# Side-chain swaps in a nanobody against a VWFA domain-containing protein

The target is a VWFA domain-containing protein from Agaricomycetes.

Target sequence: MDLIRRITGTPKSSSHGDGLPDYNTEQALQVLRDYDIVFLVDDSGSMYGSRWAEAGRALAGVTRTAAQYDSNGVDIYFLNSPTHGLSMTSEADVMKLFQSIEPYGPTPTGDRLDRLMGMYLTYMEGARTQNMAPPKPINFIVITDGVATDDVTSVIVNAANRLERNNALLSQLGIQFFQIGNDSAATKSLKQLDNELTEKYKIRDIVDTTPYKKKPLTEKAIIKVLLGGINRRVDKQGGGAVLQK

Starting nanobody, numbered sequentially along its chain: EVQLVESGGGVVQPGGSLRLSCAASGFTFSSEWMYWYRQAAGIERELIASILTSGLAEYVDSVKGRFTISRDNSENTMYLQMNSLRAEDTGLYYCAASEPTKFFRNGGFTKLYWGQGTLVTVSS

All structures and changes in binding described here are computed, not measured.

## Leucine 112 to proline

With this swap in the binder's CDR3 loop, binding is expected to increase relative to the starting design. Proline rests against target Met132 and Ala133, just as leucine does, so the benefit may come from a stiffer loop. This candidate becomes the template, the design on which further swaps are made.

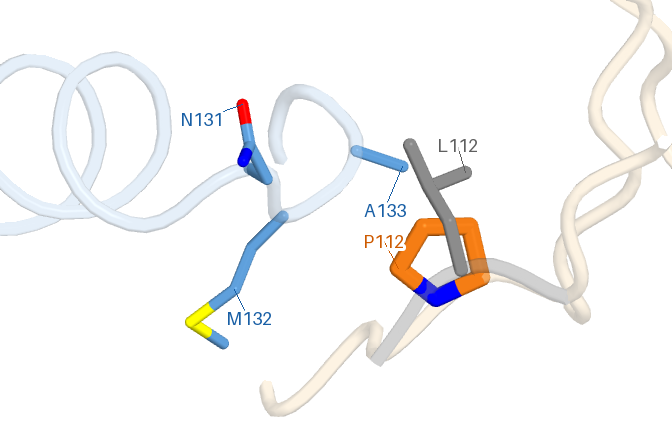
Leucine 112 to proline, with the old side chain gray, the new one orange, and target Asn131, Met132 and Ala133 blue. These views use one predicted model apiece and draw its polar contacts as dashes; only those that persist from model to model count as bonds in the text.

## Glycine 55 to asparagine, tyrosine 59 to phenylalanine

These CDR2 swaps leave the predicted stability of the complex about the same. Asn55 only grazes the target. Phe59 trades tyrosine's packing against target Gly238 and Gly239 for packing and a backbone hydrogen bond with Asp235. The exchange appears even, and the template stands.

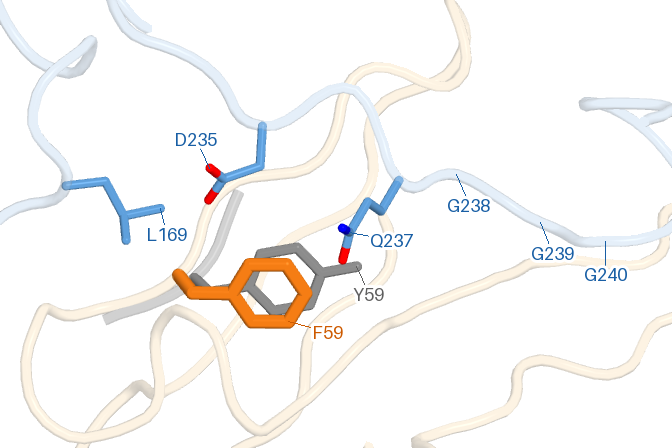
Tyrosine 59 to phenylalanine, with target Asp235, Gly238 and Gly239.

## Leucine 56 to phenylalanine

For this CDR2 swap, predicted binding is lower. Leucine lies against target Tyr35, Val234 and Val242, whereas phenylalanine meets Val31 and Ile230 instead. The ring probably fits leucine's niche poorly, and the swap is dropped.

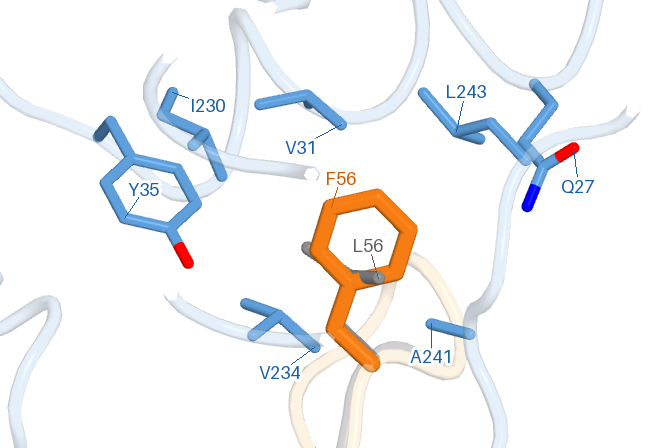
Leucine 56 to phenylalanine, with target Val31, Tyr35, Ile230 and Val234.

## Serine 54 to glutamate

The binder's modelled hold becomes far looser. In CDR2, Ser54 touches target Val31 and hydrogen-bonds to Asp34 through both backbone and side chain. The candidate yields no reliable pose, so repulsion between glutamate and target Asp34 is only a plausible explanation. Serine stays.

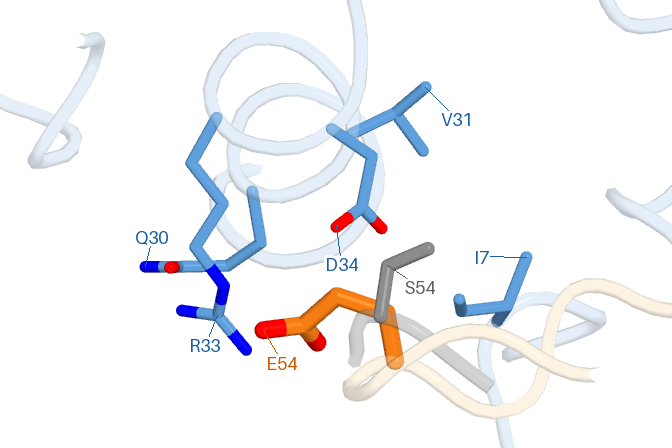
Serine 54 to glutamate, laid onto the template's pose beside target Val31, Arg33 and Asp34.

## Leucine 52 to aspartate, threonine 110 to glutamine

With both swaps, binding is expected to decrease sharply. Leu52 in CDR2 packs against target Asp34 and Tyr35. Aspartate brings a like charge beside Asp34, and binder Ser54 loses its side-chain hydrogen bond there. CDR3 position 110 makes little contact either way, so repulsion is the likelier cause, though it is not isolated. Neither swap is kept.

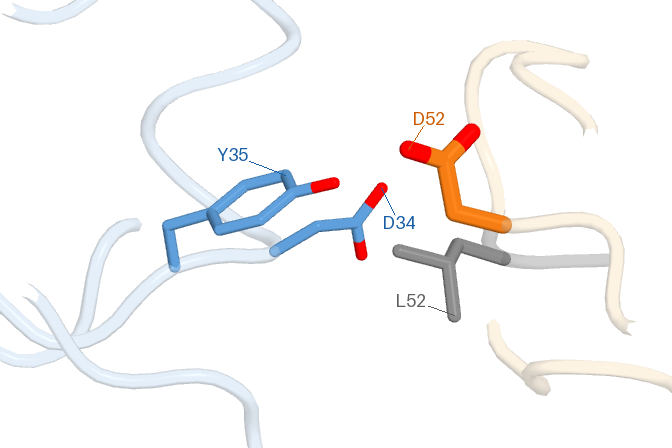
Leucine 52 to aspartate, with target Asp34 and Tyr35.

## Lysine 102 to aspartate

This CDR3 charge reversal is predicted to destabilize the complex. Lysine forms salt bridges with target Asp36 and Asp75 and a hydrogen bond to the Gly73 backbone. Aspartate finds new partners in target Lys136 and Asn72 but sits close to Asp36. The acidic patch seems to prefer a positive charge, and lysine remains.

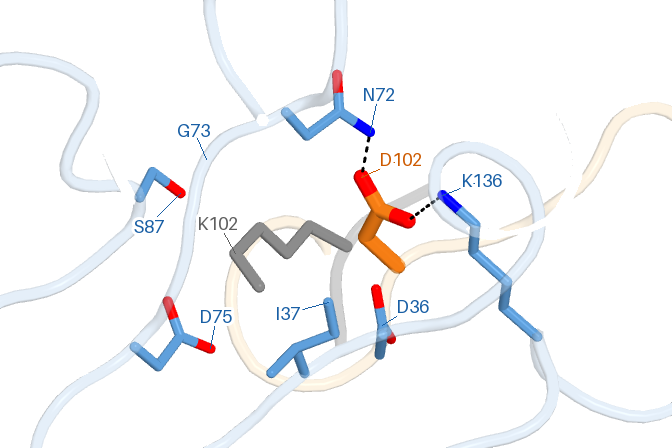
Lysine 102 to aspartate, with target Asp36, Asn72, Asp75 and Lys136.

## Serine 98 to alanine, lysine 102 to phenylalanine

For this CDR3 pair, computed binding is lower. Position 98 merely brushes target Ala133 before and after. Phe102 lies against target Asp36, Asn72 and Lys136 but cannot form salt bridges, which probably accounts for the loss, although an effect of Ala98 is not excluded. The template is unchanged.

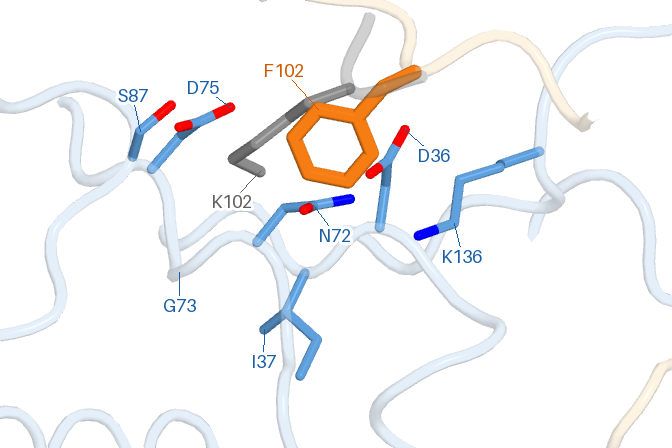
Lysine 102 to phenylalanine, with target Asp36, Asn72, Asp75 and Lys136.

## Glycine 55 to arginine

The predicted effect is a looser hold. Neither residue keeps a lasting contact with the target, so direct contacts do not explain the result. The CDR2 turn may accommodate a long, charged side chain less easily than it does asparagine. Glycine stays.

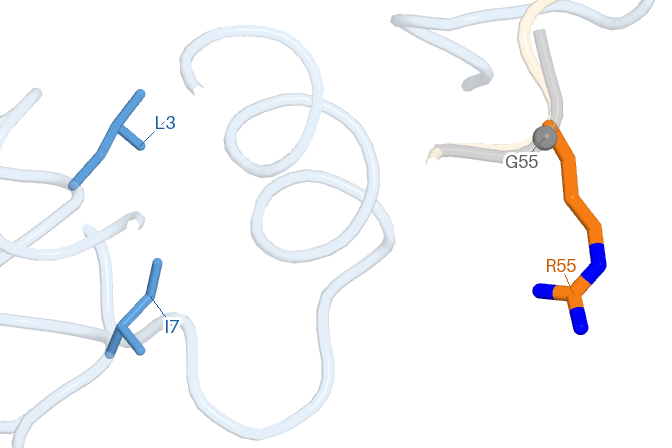
Glycine 55 to arginine, with target Leu3 and Ile7.

## Threonine 101 to histidine, proline 112 to leucine

With these CDR3 swaps, binding is expected to increase greatly. Thr101 scarcely reaches the target, whereas His101 packs against target Ala133 and Pro135, hydrogen-bonds to the Pro134 backbone and pairs backbone to backbone with Lys136. Nearby, binder Phe103 gains contact with target Ile138, while binder Lys102 loses its bridge to target Asp36.

Leu112 restores the starting residue, with the same packing partners. Since proline is favored when that position changes alone, histidine is the probable source of the gain. Both swaps enter the template.

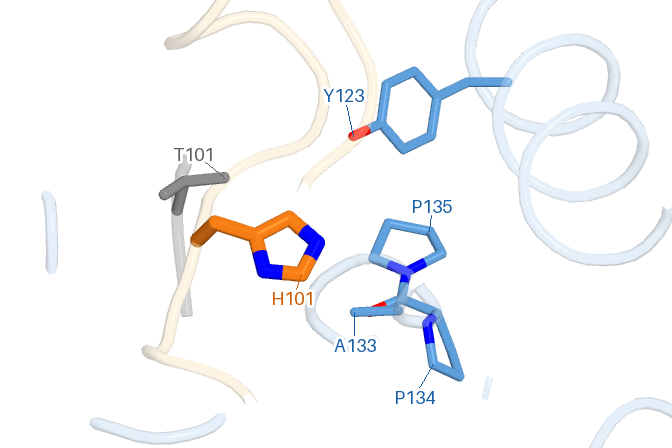
Threonine 101 to histidine, with target Tyr123, Ala133, Pro134 and Pro135.

## Threonine 53 to arginine, glutamate 58 to threonine

This CDR2 pair leaves the modelled complex about as stable as before. Arg53 replaces a hydrogen bond to target Asp34 with a salt bridge, but approaches the positive target residues Arg33 and Lys136. Thr58 keeps glutamate's hydrogen bonds to target Ser171 while losing its contacts with Leu170 and Val234. Gains and costs may cancel, and the template stands.

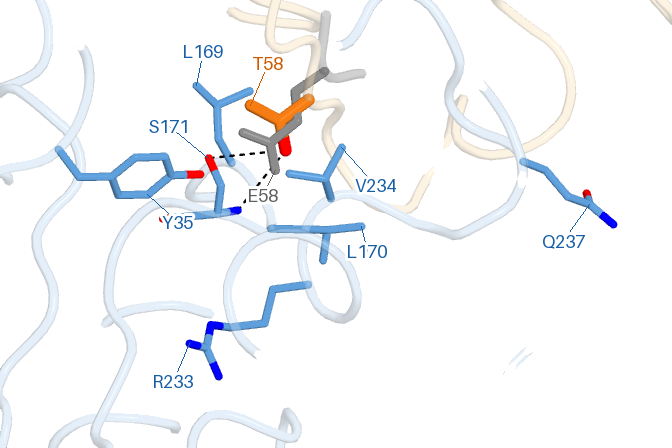
Glutamate 58 to threonine, with target Leu169, Leu170, Ser171 and Val234.

## Histidine 101 to glycine, phenylalanine 109 to tyrosine

For these CDR3 swaps, predicted binding is far lower. Gly101 gives up histidine's contacts along target Ala133 to Lys136. Phe109 lies across target Tyr123, Gly126, Ala127, Gln130 and Met132, but Tyr109 only skims Tyr123. The loop apparently loses two supports at once, and this candidate cannot apportion the cost. It is set aside.

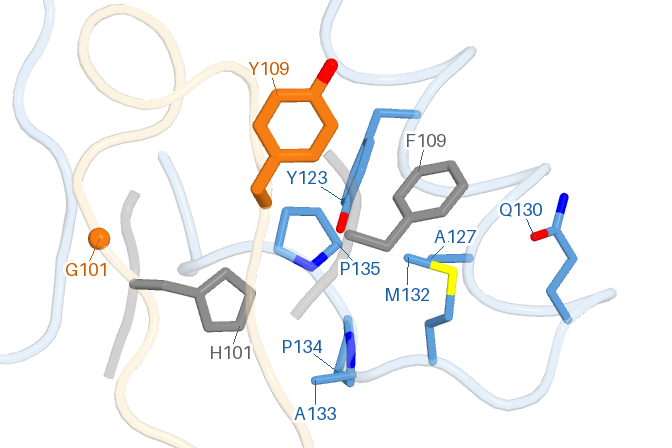
Histidine 101 to glycine and phenylalanine 109 to tyrosine, with target Tyr123, Met132, Ala133 and Pro135.

## Tryptophan 33 to phenylalanine

This CDR1 swap tightens the predicted hold. Tryptophan hydrogen-bonds to target Asp34 and touches Pro135 and Lys136. Phenylalanine forgoes that bond and settles against Asp34, Lys136 and Pro137. Binder His101 also exchanges its hydrogen bond to target Pro134 for one to Tyr123. The smaller ring may let the surrounding loops seat better, and it joins the template.

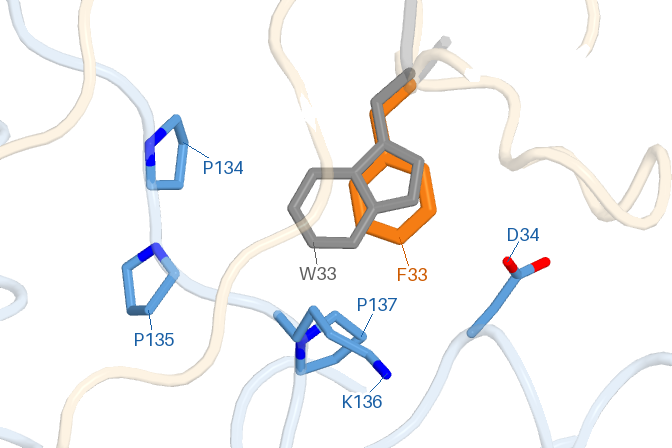
Tryptophan 33 to phenylalanine, with target Asp34, Pro135, Lys136 and Pro137.

## Leucine 52 to isoleucine, serine 98 to phenylalanine

Once both swaps are made, binding is expected to fall steeply. Ile52 retains leucine's partners, target Asp34 and Tyr35, and Phe98 now presses against target Ala133. However, the pose shifts, and binder Thr53 and Lys64 lose hydrogen bonds to target Arg33 and Lys236, respectively. Added bulk at 98, altered branching at 52, or both could be responsible. Neither is kept.

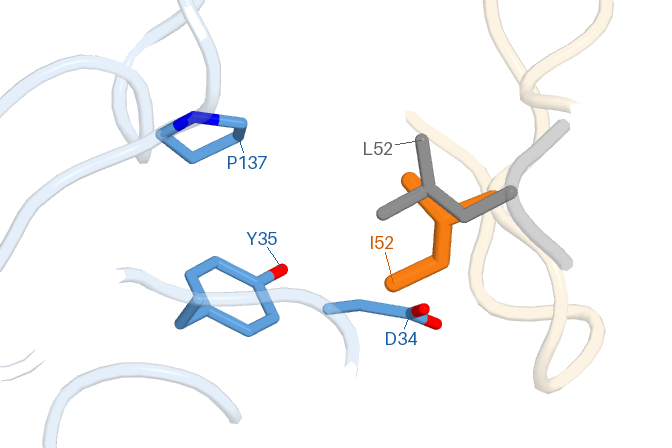
Leucine 52 to isoleucine, with target Asp34, Tyr35 and Pro137.

## Serine 54 to glutamine, phenylalanine 109 to tyrosine

Together these swaps leave computed stability essentially unchanged. Gln54 loses serine's side-chain bond to target Asp34 but keeps the backbone bond and adds packing against Gln30 and Arg33. Tyr109 retains all of phenylalanine's partners. This suggests that charge underlies the earlier loss with Glu54, and that Gly101 drives the loss when paired with Tyr109. The template stands.

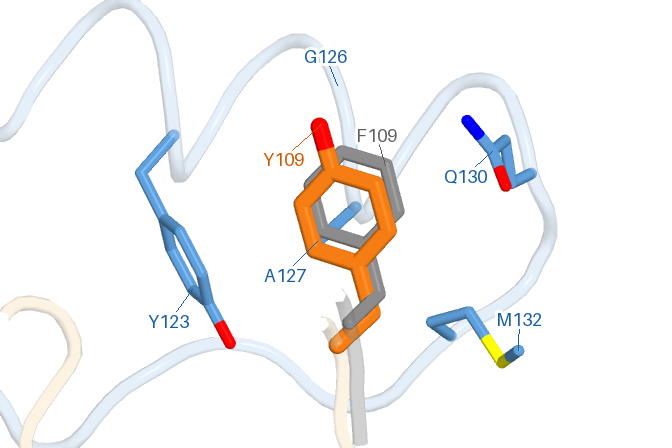
Phenylalanine 109 to tyrosine, with target Tyr123, Gly126, Ala127, Gln130 and Met132.

## Phenylalanine 33 to arginine

For this CDR1 swap, modelled binding is far lower. Arginine hydrogen-bonds to the backbone of target Pro134 and Pro135 but abandons the ring's packing against Asp34, Lys136 and Pro137. Binder His101 also loses contact with target Tyr123 and Ala133. Polar bonds seem a poor substitute for aromatic packing here, and phenylalanine remains.

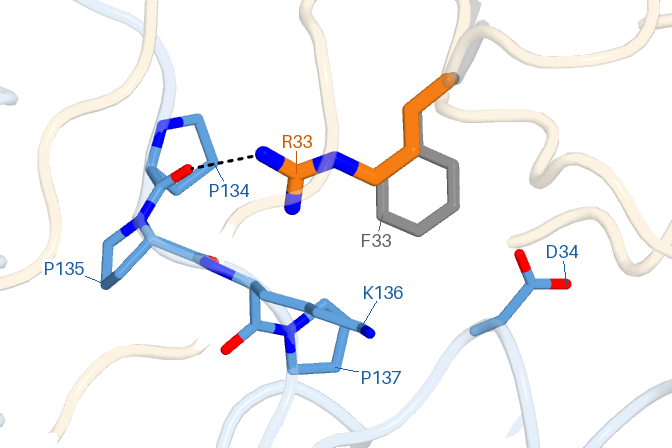
Phenylalanine 33 to arginine, with target Asp34 and Pro134 through Pro137.

## Glutamate 58 to lysine

This CDR2 charge reversal makes the predicted hold far looser. Glutamate hydrogen-bonds to target Ser171 and the Leu170 backbone, while lysine keeps only packing against Leu169. The tolerated candidate with Thr58 preserves the Ser171 bonds, so hydrogen bonding probably matters more than negative charge itself. Glutamate stays.

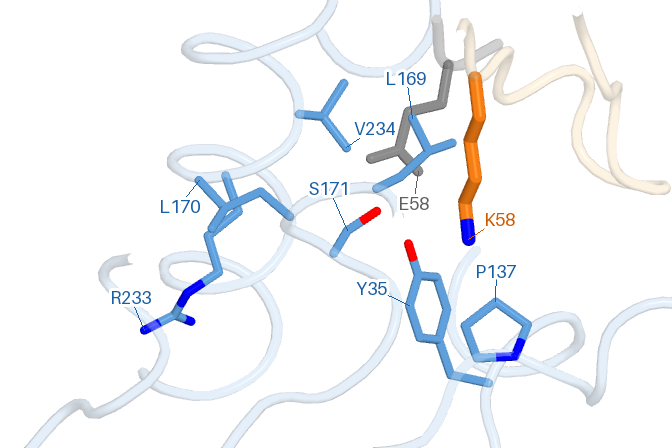
Glutamate 58 to lysine, with target Leu169, Leu170 and Ser171.

## The resulting design

The best design overall carries tryptophan 33 to phenylalanine and threonine 101 to histidine, with position 112 back at leucine. It is predicted to bind far better than the start, through a confidently modelled interface.

Final sequence: EVQLVESGGGVVQPGGSLRLSCAASGFTFSSEFMYWYRQAAGIERELIASILTSGLAEYVDSVKGRFTISRDNSENTMYLQMNSLRAEDTGLYYCAASEPHKFFRNGGFTKLYWGQGTLVTVSS

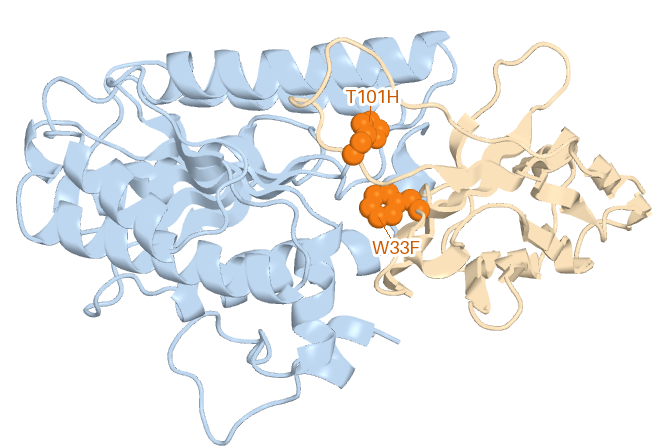
The final complex, with the target pale blue, the binder pale orange, and binder Phe33 and His101 as orange spheres.

## What this target wants from a binder

Along the target loop from Ala133 to Pro137, the predictions favor compact rings: phenylalanine at binder position 33 and, by inference, histidine at 101. Binder Phe103, Phe104 and Phe109 cover the adjoining target helix, and tyrosine appears acceptable at 109 when His101 is present.

Around target Asp34 and Tyr35, they favor leucines at binder positions 52 and 56 and a neutral polar residue at 54. They also favor a hydrogen-bond acceptor at 58, facing target Ser171, and lysine at 102, facing target Asp36 and Asp75.

The predictions disfavor binders with acidic residues at 52, 54 or 102, arginine at 33 or 55, lysine at 58, or phenylalanine at 56. The same goes for the paired swaps that bring in Gly101, Phe102, or Ile52 with Phe98.